# Reading a nanobody interface on a TenpIN family toxin

The target, an Actinobacillus TenpIN family toxin from a type III toxin-antitoxin system: MLVKILGCDFAIPLHSNIKKGFILGINQETGIKHGLDYLKAICITDKTKYIGDRYYLKERQEFNKINNAQKHIIQEFEKFVKKYIKAVQEQNENILRTNYRNTTLVYYHHLLGITTK

The starting binder, a nanobody: QVQLQESGGGLVQAGGSLRLSCAASGGTVSKLSVGWFRQAPGKEREFVAASYAYNGDTYYADSVRGRFTISRDNAKNTVYLEMNSLKPEDTAVYYCAATDDDYGDLDEGHDYDFWGQGTQVTVSS

Backbone model:
Amino acid sequence: MLVKILGCDFAIPLHSNIKKGFILGINQETGIKHGLDYLKAICITDKTKYIGDRYYLKERQEFNKINNAQKHIIQEFEKFVKKYIKAVQEQNENILRTNYRNTTLVYYHHLLGITTK
Amino acid sequence: QVQLQESGGGLVQAGGSLRLSCAASGGTVSKLSVGWFRQAPGKEREFVAASYAYNGDTYYADSVRGRFTISRDNAKNTVYLEMNSLKPEDTAVYYCAATDDDYGDLDEGHDYDFWGQGTQVTVSS
């Protein structure tokens, strides 16, 4: 899913076993969640080069869930990124090690307006 | 500032039922993701049940699936945990938790911003 927030274009991938994101389904026996993975969002600097990372929605219900939730997803993803920016600026290691473990957002500090020292 | 207050705990015989309540103030339950956790003496706090704000999806720990039900009453701004077929191993302090973020892993305690003080449930054999 492509979203524009904070002046950046993000591609949010569809993954299994997600920890932060928009939940499309939960395996009730294992508790494993799948959906749009906010931790693994990729900032796209050249939209004309974004050609390969299509996801297949396996069911029409999942496609409808995303379409019906676009405004909600944009709002929640923007809040997620804003909280990441704040945590980095405040050097809040507890939040970064728990809520943002292994996030791809570390690669986009310059685009997000985070000054590195 | 969301505040949570649990109630409805107590002593119950094995096989019995109990309903816990979690009253919210300073926030609207319909806009919160909510969860129940429990901690027995000498053990780590463990996940019991959760419900997402946006779509109301629920899920449960394996140990309580089919016996416990999480629900909401938006008119009373309250979350419930209905506990049926209670066992002595269900004895614990039960905590209500909430967050206004709808993107977290709700079986992880660190994803919740607001916590109640807990209510004791004791199941006798």

Numbering is sequential along each chain, with no antibody scheme. The binder's CDR2 lies against the target's strand residues F22, I23 and I26. CDR3 reaches the target's loop lysines K19 and K20 and a helix bearing H72, E76, K79, F80 and K83.

All structures and outcomes here are model predictions, and experiments might disagree. Each design substitutes binder residues in the reference, which is the best design so far and initially the starting binder.

## 1. Y52→Q/H110→S

Y52 in CDR2 rests on target I23, and H110 in CDR3 on target T98. What happens when polar side chains replace both rings?

The design is less likely to bind, by the model, and is set aside. Q52 has no steady partner, S110 only grazes target T98 and N99, and hydrogen bonds to target Q28 disappear. Either ring may have supplied useful packing.

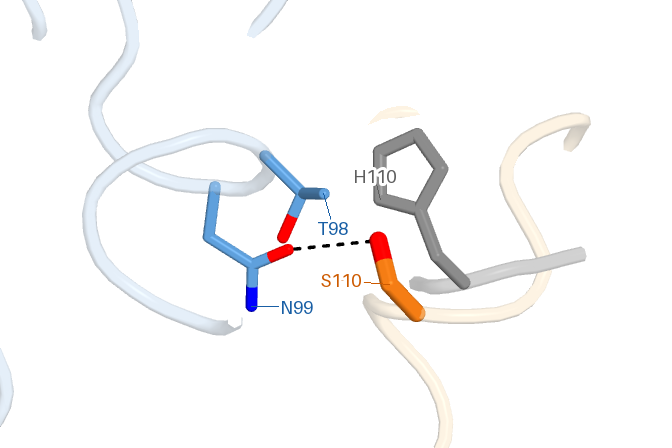
H110→S near target T98 and N99, with the old side chain gray, the new one orange and target residues blue. Here and below, any dashes link polar atoms that lie close in one sampled model; the text counts only contacts that most of the models share.

## 2. Y103→F/H110→Y

Y103 sits among target G21, Y38, E76 and F80, while H110 meets target T98. How does removing a hydroxyl from one and enlarging the other play out?

By the model, binding becomes more likely, and this design is the new reference. F103 keeps its neighbors and adds target K79. Y110 covers target T98 and N99, and its backbone hydrogen-bonds to N99. The broader ring plausibly helps, though neither substitution is isolated.

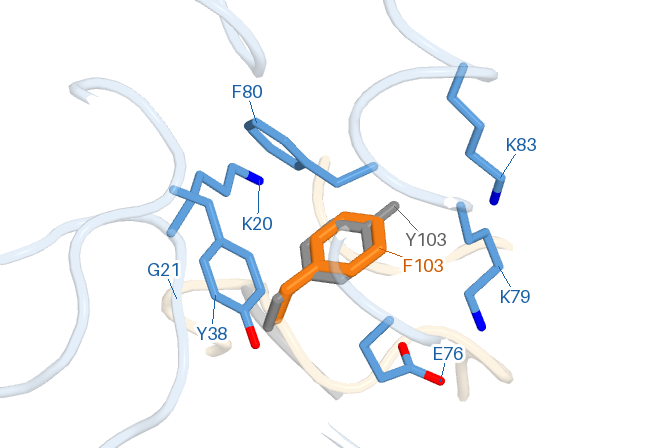
Y103→F among target G21, Y38, E76, K79 and F80.

## 3. D102→T/F103→N

D102 hydrogen-bonds to target H72 and, through its backbone, E76. F103 packs against target Y38 and F80. Can small, neutral polar residues do these jobs?

The model rates this design far less likely to bind and finds no reliable pose. Losing the carboxylate, the aromatic ring or both may unseat CDR3.

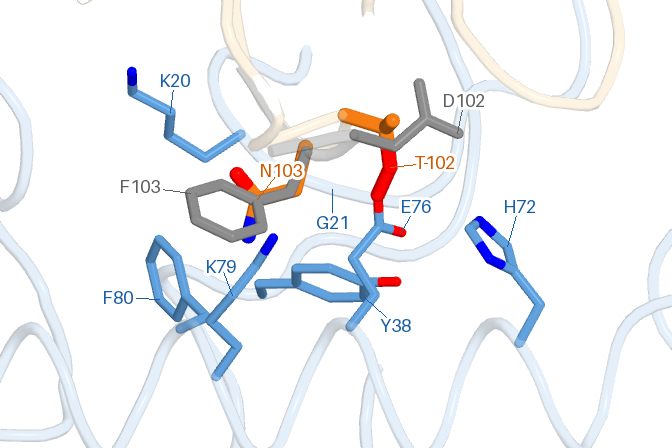
D102→T/F103→N near target Y38, H72, E76 and F80.

## 4. Y52→K/Y54→G

Y52 contacts target I23, and Y54 lies across target F22, A69 and H72. What do lysine and glycine make of this surface?

Binding is far less likely, by the model, and the binder's placement is uncertain. Glycine offers no side chain and lysine brings charge to a hydrophobic patch, so both could weaken CDR2's hold.

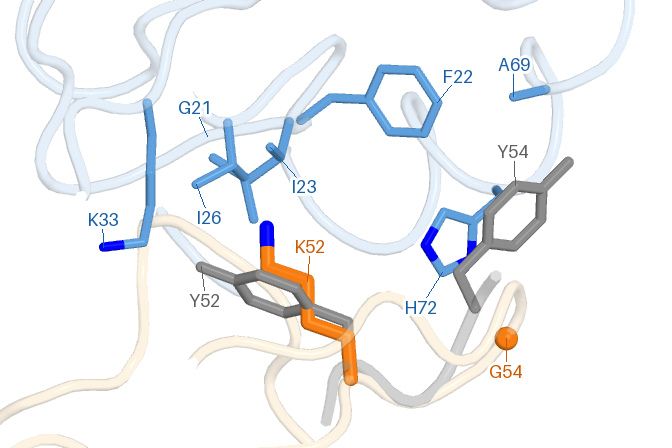
Y52→K/Y54→G laid onto the reference pose, near target F22, I23, A69 and H72.

## 5. D102→R/D105→W

D102 bonds to target H72, and D105 forms a salt bridge with target K19. How do larger residues fare in place of these acids?

They leave the design much less likely to bind, by the model, with no dependable pose. Crowding and the loss of negative charge near the target's lysines are both possible causes.

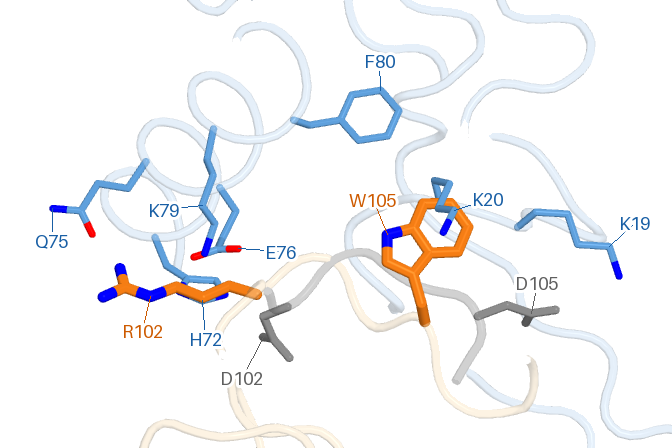
D102→R/D105→W laid onto the reference pose, near target K19, K20, H72 and E76.

## 6. S33→P/D57→L

Neither S33 in CDR1 nor D57 in CDR2 touches the target steadily. What follows from making both nonpolar?

This design is more likely to bind, by the model, and becomes the reference. L57 packs against target I23 and I26, and binder N55 gains a hydrogen bond to the I23 backbone, although binder D105 loses its bridge to target K19. Leucine probably suits the isoleucines better than an acid does. P33 has no steady contact but could contribute by stiffening its loop.

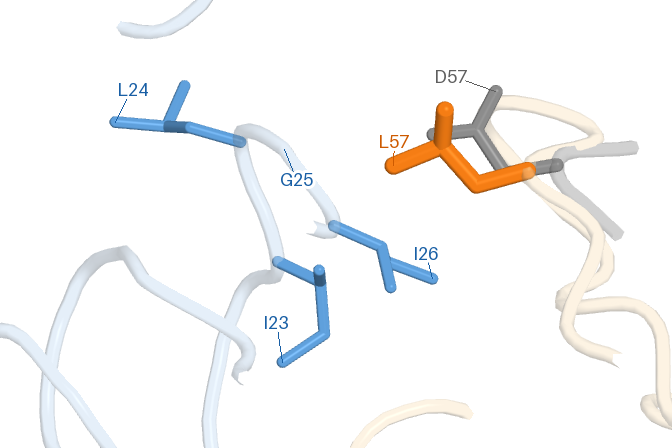
D57→L beside target I23, L24, G25 and I26.

## 7. F103→Y/D111→E

F103 nestles against target Y38 and F80, while D111 pairs with target K20 and hydrogen-bonds to target N99. What comes of restoring the hydroxyl and lengthening the acid?

The model finds binding more likely again, so both substitutions enter the reference. Y103 keeps its neighbors except target K79, and E111 retains the K20 bridge but drops the N99 bond. These contacts do not explain the gain. Tyrosine's return does suggest that design 2 owes its advance to Y110.

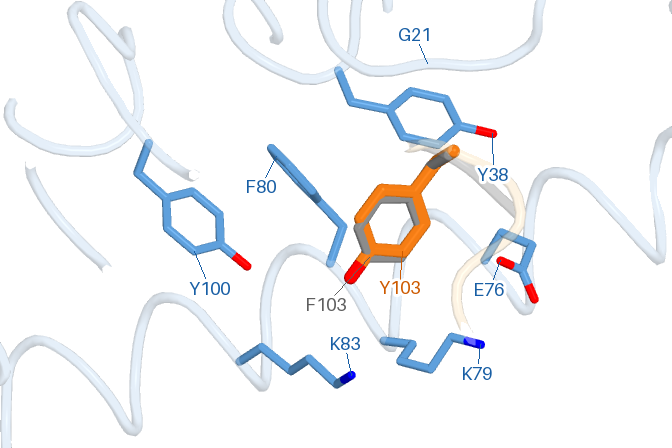
F103→Y among target G21, Y38, E76 and F80.

## 8. D101→W/D107→Y

D101 forms salt bridges with target K79 and K83, whereas D107 just brushes target K33. What if both become aromatic?

The design is less likely to bind, by the model, and the reference stays. W101 lies against the same lysines without pairing with their charges, Y107 has no steady partner, and binder Y54 loses a hydrogen bond to the target's N68 backbone. Added bulk or the combined loss of charge may be responsible.

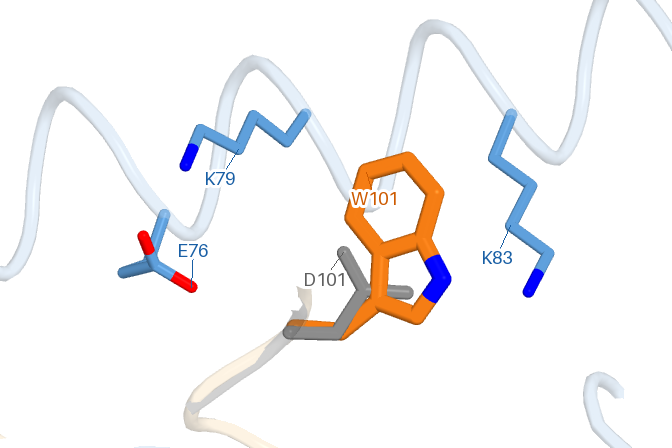
D101→W beside target E76, K79 and K83.

## 9. D100→E/D107→E

Binder D100 bonds to target K79 through its backbone, and D107 hardly reaches target K33. Does lengthening both acids matter?

By the model, binding is about as likely as before, and the reference is kept. Both glutamates repeat the old contacts, as might be expected of a backbone bond and a peripheral charge.

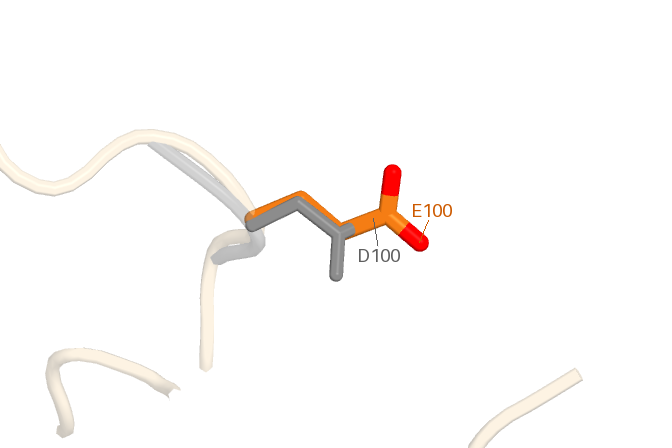
D100→E, with no target residue close enough to be drawn.

## 10. Y52→I/E111→I

Y52 now spans target I23 and I26, and E111 pairs with target K20. How does isoleucine serve at each position?

The model judges this design far less likely to bind. I52 reaches only target I23, binder L57 loses its own contact there, and I111 cannot form the K20 bridge. Thinner packing and the missing charge could each contribute.

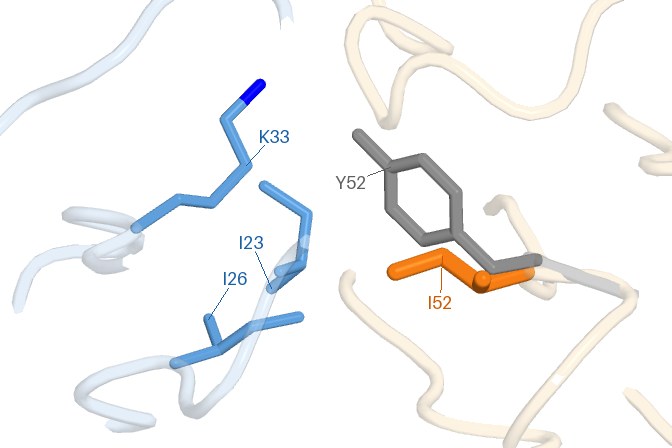
Y52→I near target I23, I26 and K33.

## 11. N55→F/Y110→T

N55 hydrogen-bonds to the backbone of target I23, and Y110 covers target T98 and N99. What results from adding a ring at one site and removing one at the other?

Binding becomes much less likely, by the model. F55 touches target F22 and K65 but cannot make the side-chain hydrogen bond, and T110 has no steady contact. The new packing apparently fails to repay those losses.

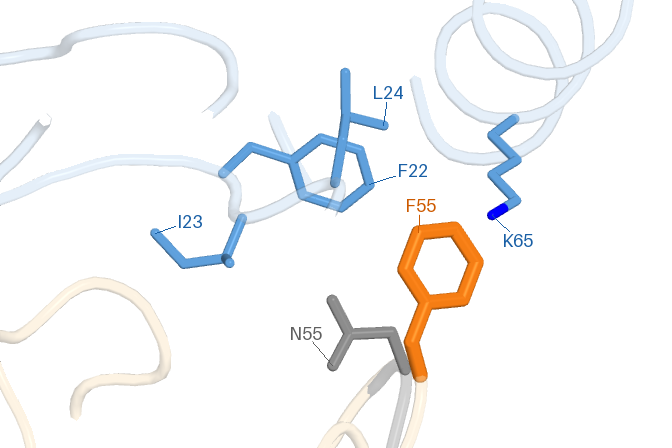
N55→F near target F22, I23, L24 and K65.

## 12. N55→A/G104→F

N55 bonds to the target's strand, while G104 in CDR3 skims target K19 and K20. What is the effect of trimming the first and enlarging the second?

This design is far less likely to bind, by the model. A55 loses its hold on the strand. F104 meets target K20, but binder Y110 slips off target N99. The missing N55 bond is shared with design 11, though replacing a flexible glycine may also strain CDR3.

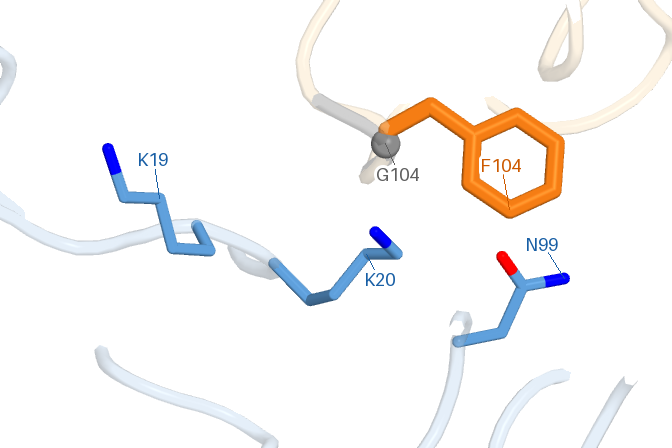
G104→F near target K19, K20 and N99.

## 13. Y54→T/D102→L

Y54 and D102 both contact target H72, and Y54 also reaches target F22, N68 and A69. Can threonine and leucine stand in?

By the model, the design is far less likely to bind, and no trustworthy pose emerges. Threonine lacks the ring's reach and leucine's side chain cannot hydrogen-bond, so the grip around H72 probably suffers.

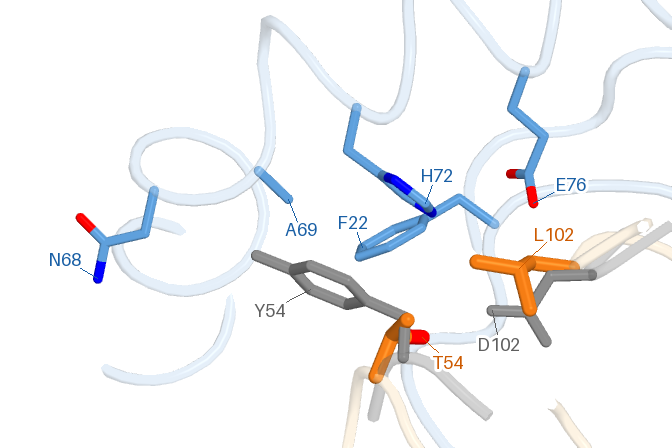
Y54→T/D102→L near target F22, A69, H72 and E76.

## 14. D100→T/D101→S

Binder D100 makes a backbone bond to target K79, and D101 bridges to target K79 and K83. What happens without either charge?

The modelled likelihood of binding is roughly unchanged, so the reference stands. T100 keeps the backbone bond, S101 only grazes the helix, and binder Y110 gains a hydrogen bond to target K20. The D101 bridges seem dispensable, so their loss alone probably does not explain design 8.

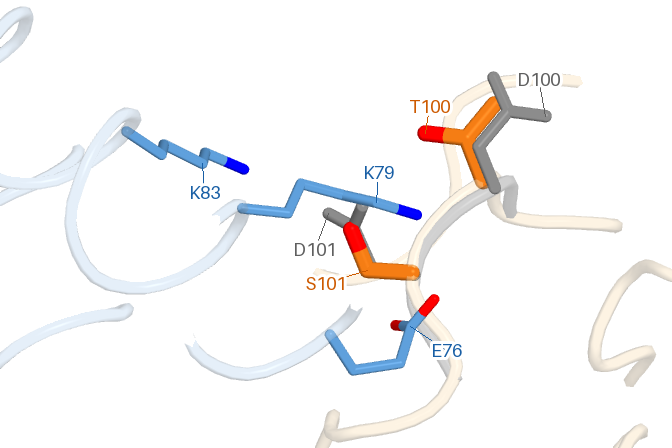
D100→T/D101→S near target E76, K79 and K83.

## 15. Y54→L/E111→D

Y54 packs on target F22, A69 and H72 and bonds to the N68 backbone, while E111 pairs with target K20. Are leucine and the shorter acid adequate?

The model makes binding far less likely. L54 retains only target H72, whereas D111 keeps its salt bridge. Since earlier references also carry D111, the missing tyrosine is the stronger suspect.

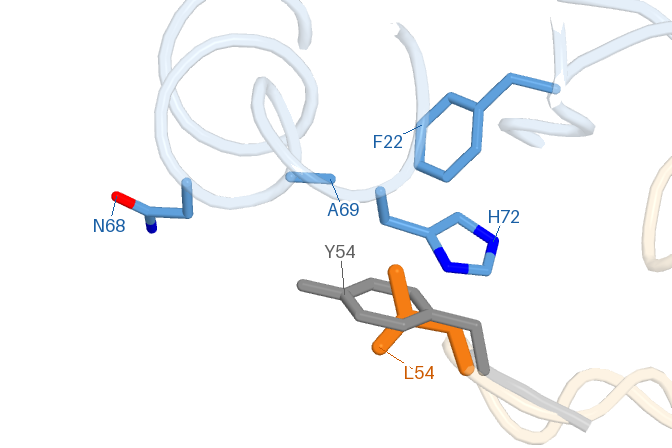
Y54→L near target F22, N68, A69 and H72.

## 16. A53→S/D107→E

A53 in CDR2 has no steady partner, and D107 sits at the edge of target K33. What do an added hydroxyl and a longer acid bring?

The design is about equally likely to bind, by the model, and is not carried forward. S53 also lacks a steady contact. E107 forms a salt bridge with target K33, but such a pair may be worth little when water competes for both charges.

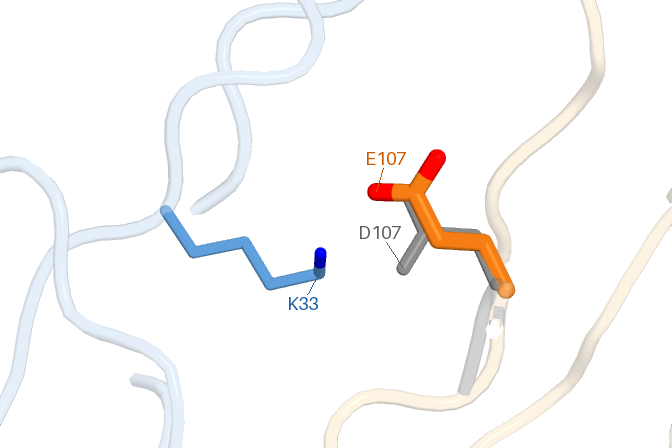
D107→E beside target K33.

## 17. Y54→K/Y103→T

Y54 spans target F22, A69 and H72, while Y103 lies among target G21, Y38, E76 and F80. How do lysine and threonine compare?

By the model, they leave the design much less likely to bind. K54 touches only target H72. T103 keeps the backbone bond to target G21 but misses F80, and binder D102 loses its H72 hydrogen bond. Both sites appear to depend on a ring's breadth, though their shares cannot be separated.

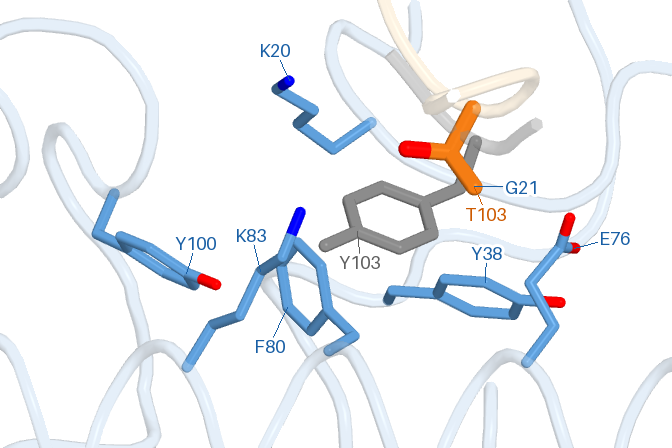
Y54→K's companion substitution, Y103→T, near target G21, Y38, E76 and F80.

## 18. P33→A/L57→F

Binder P33 has no steady target contact, and L57 rests on target I23 and I26. What changes with alanine and phenylalanine?

Binding is less likely, by the model, so the reference holds. F57 spreads along the target from I23 to I26, but binder D102 loses target H72 and binder Y54 loses its bond to target N68. The larger ring may shift the binder, or the proline may have been supporting its shape.

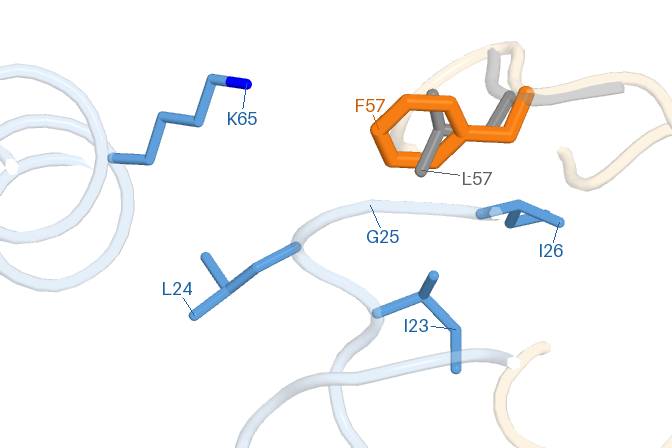
L57→F along target I23, L24, G25 and I26.

## What this target wants

Design 7 is the best overall: QVQLQESGGGLVQAGGSLRLSCAASGGTVSKLPVGWFRQAPGKEREFVAASYAYNGLTYYADSVRGRFTISRDNAKNTVYLEMNSLKPEDTAVYYCAATDDDYGDLDEGYEYDFWGQGTQVTVSS

It differs from the start by S33→P/D57→L/H110→Y/D111→E. By the model, it is far more likely to bind and has a confidently placed interface.

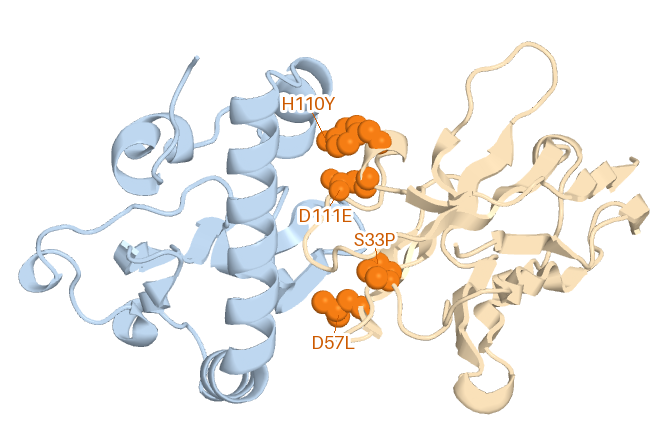
The final complex, with the target pale blue, the binder pale orange and side chains that differ from the start as orange spheres.

Because substitutions come in pairs, preferences at single positions are inferences. In CDR2, the predictions favor Y52 and L57 on the target's I23 and I26, N55 bonding to that strand's backbone, and Y54 spanning target F22, A69 and H72. In CDR3, they favor D102 at target H72, an aromatic ring at 103 against target Y38 and F80, Y110 over target T98 and N99, and acids at 105 and 111 facing the target's lysines.

Binder positions 53, 100, 101 and 107 tolerate the modest polar substitutions tried, and an extra salt bridge need not help. The predictions argue against replacing the interface tyrosines with nonaromatic residues, giving up the side-chain hydrogen bonds of N55 or D102, and adding bulky rings at binder positions 55, 57, 101, 104, 105 or 107 merely to touch more of the target.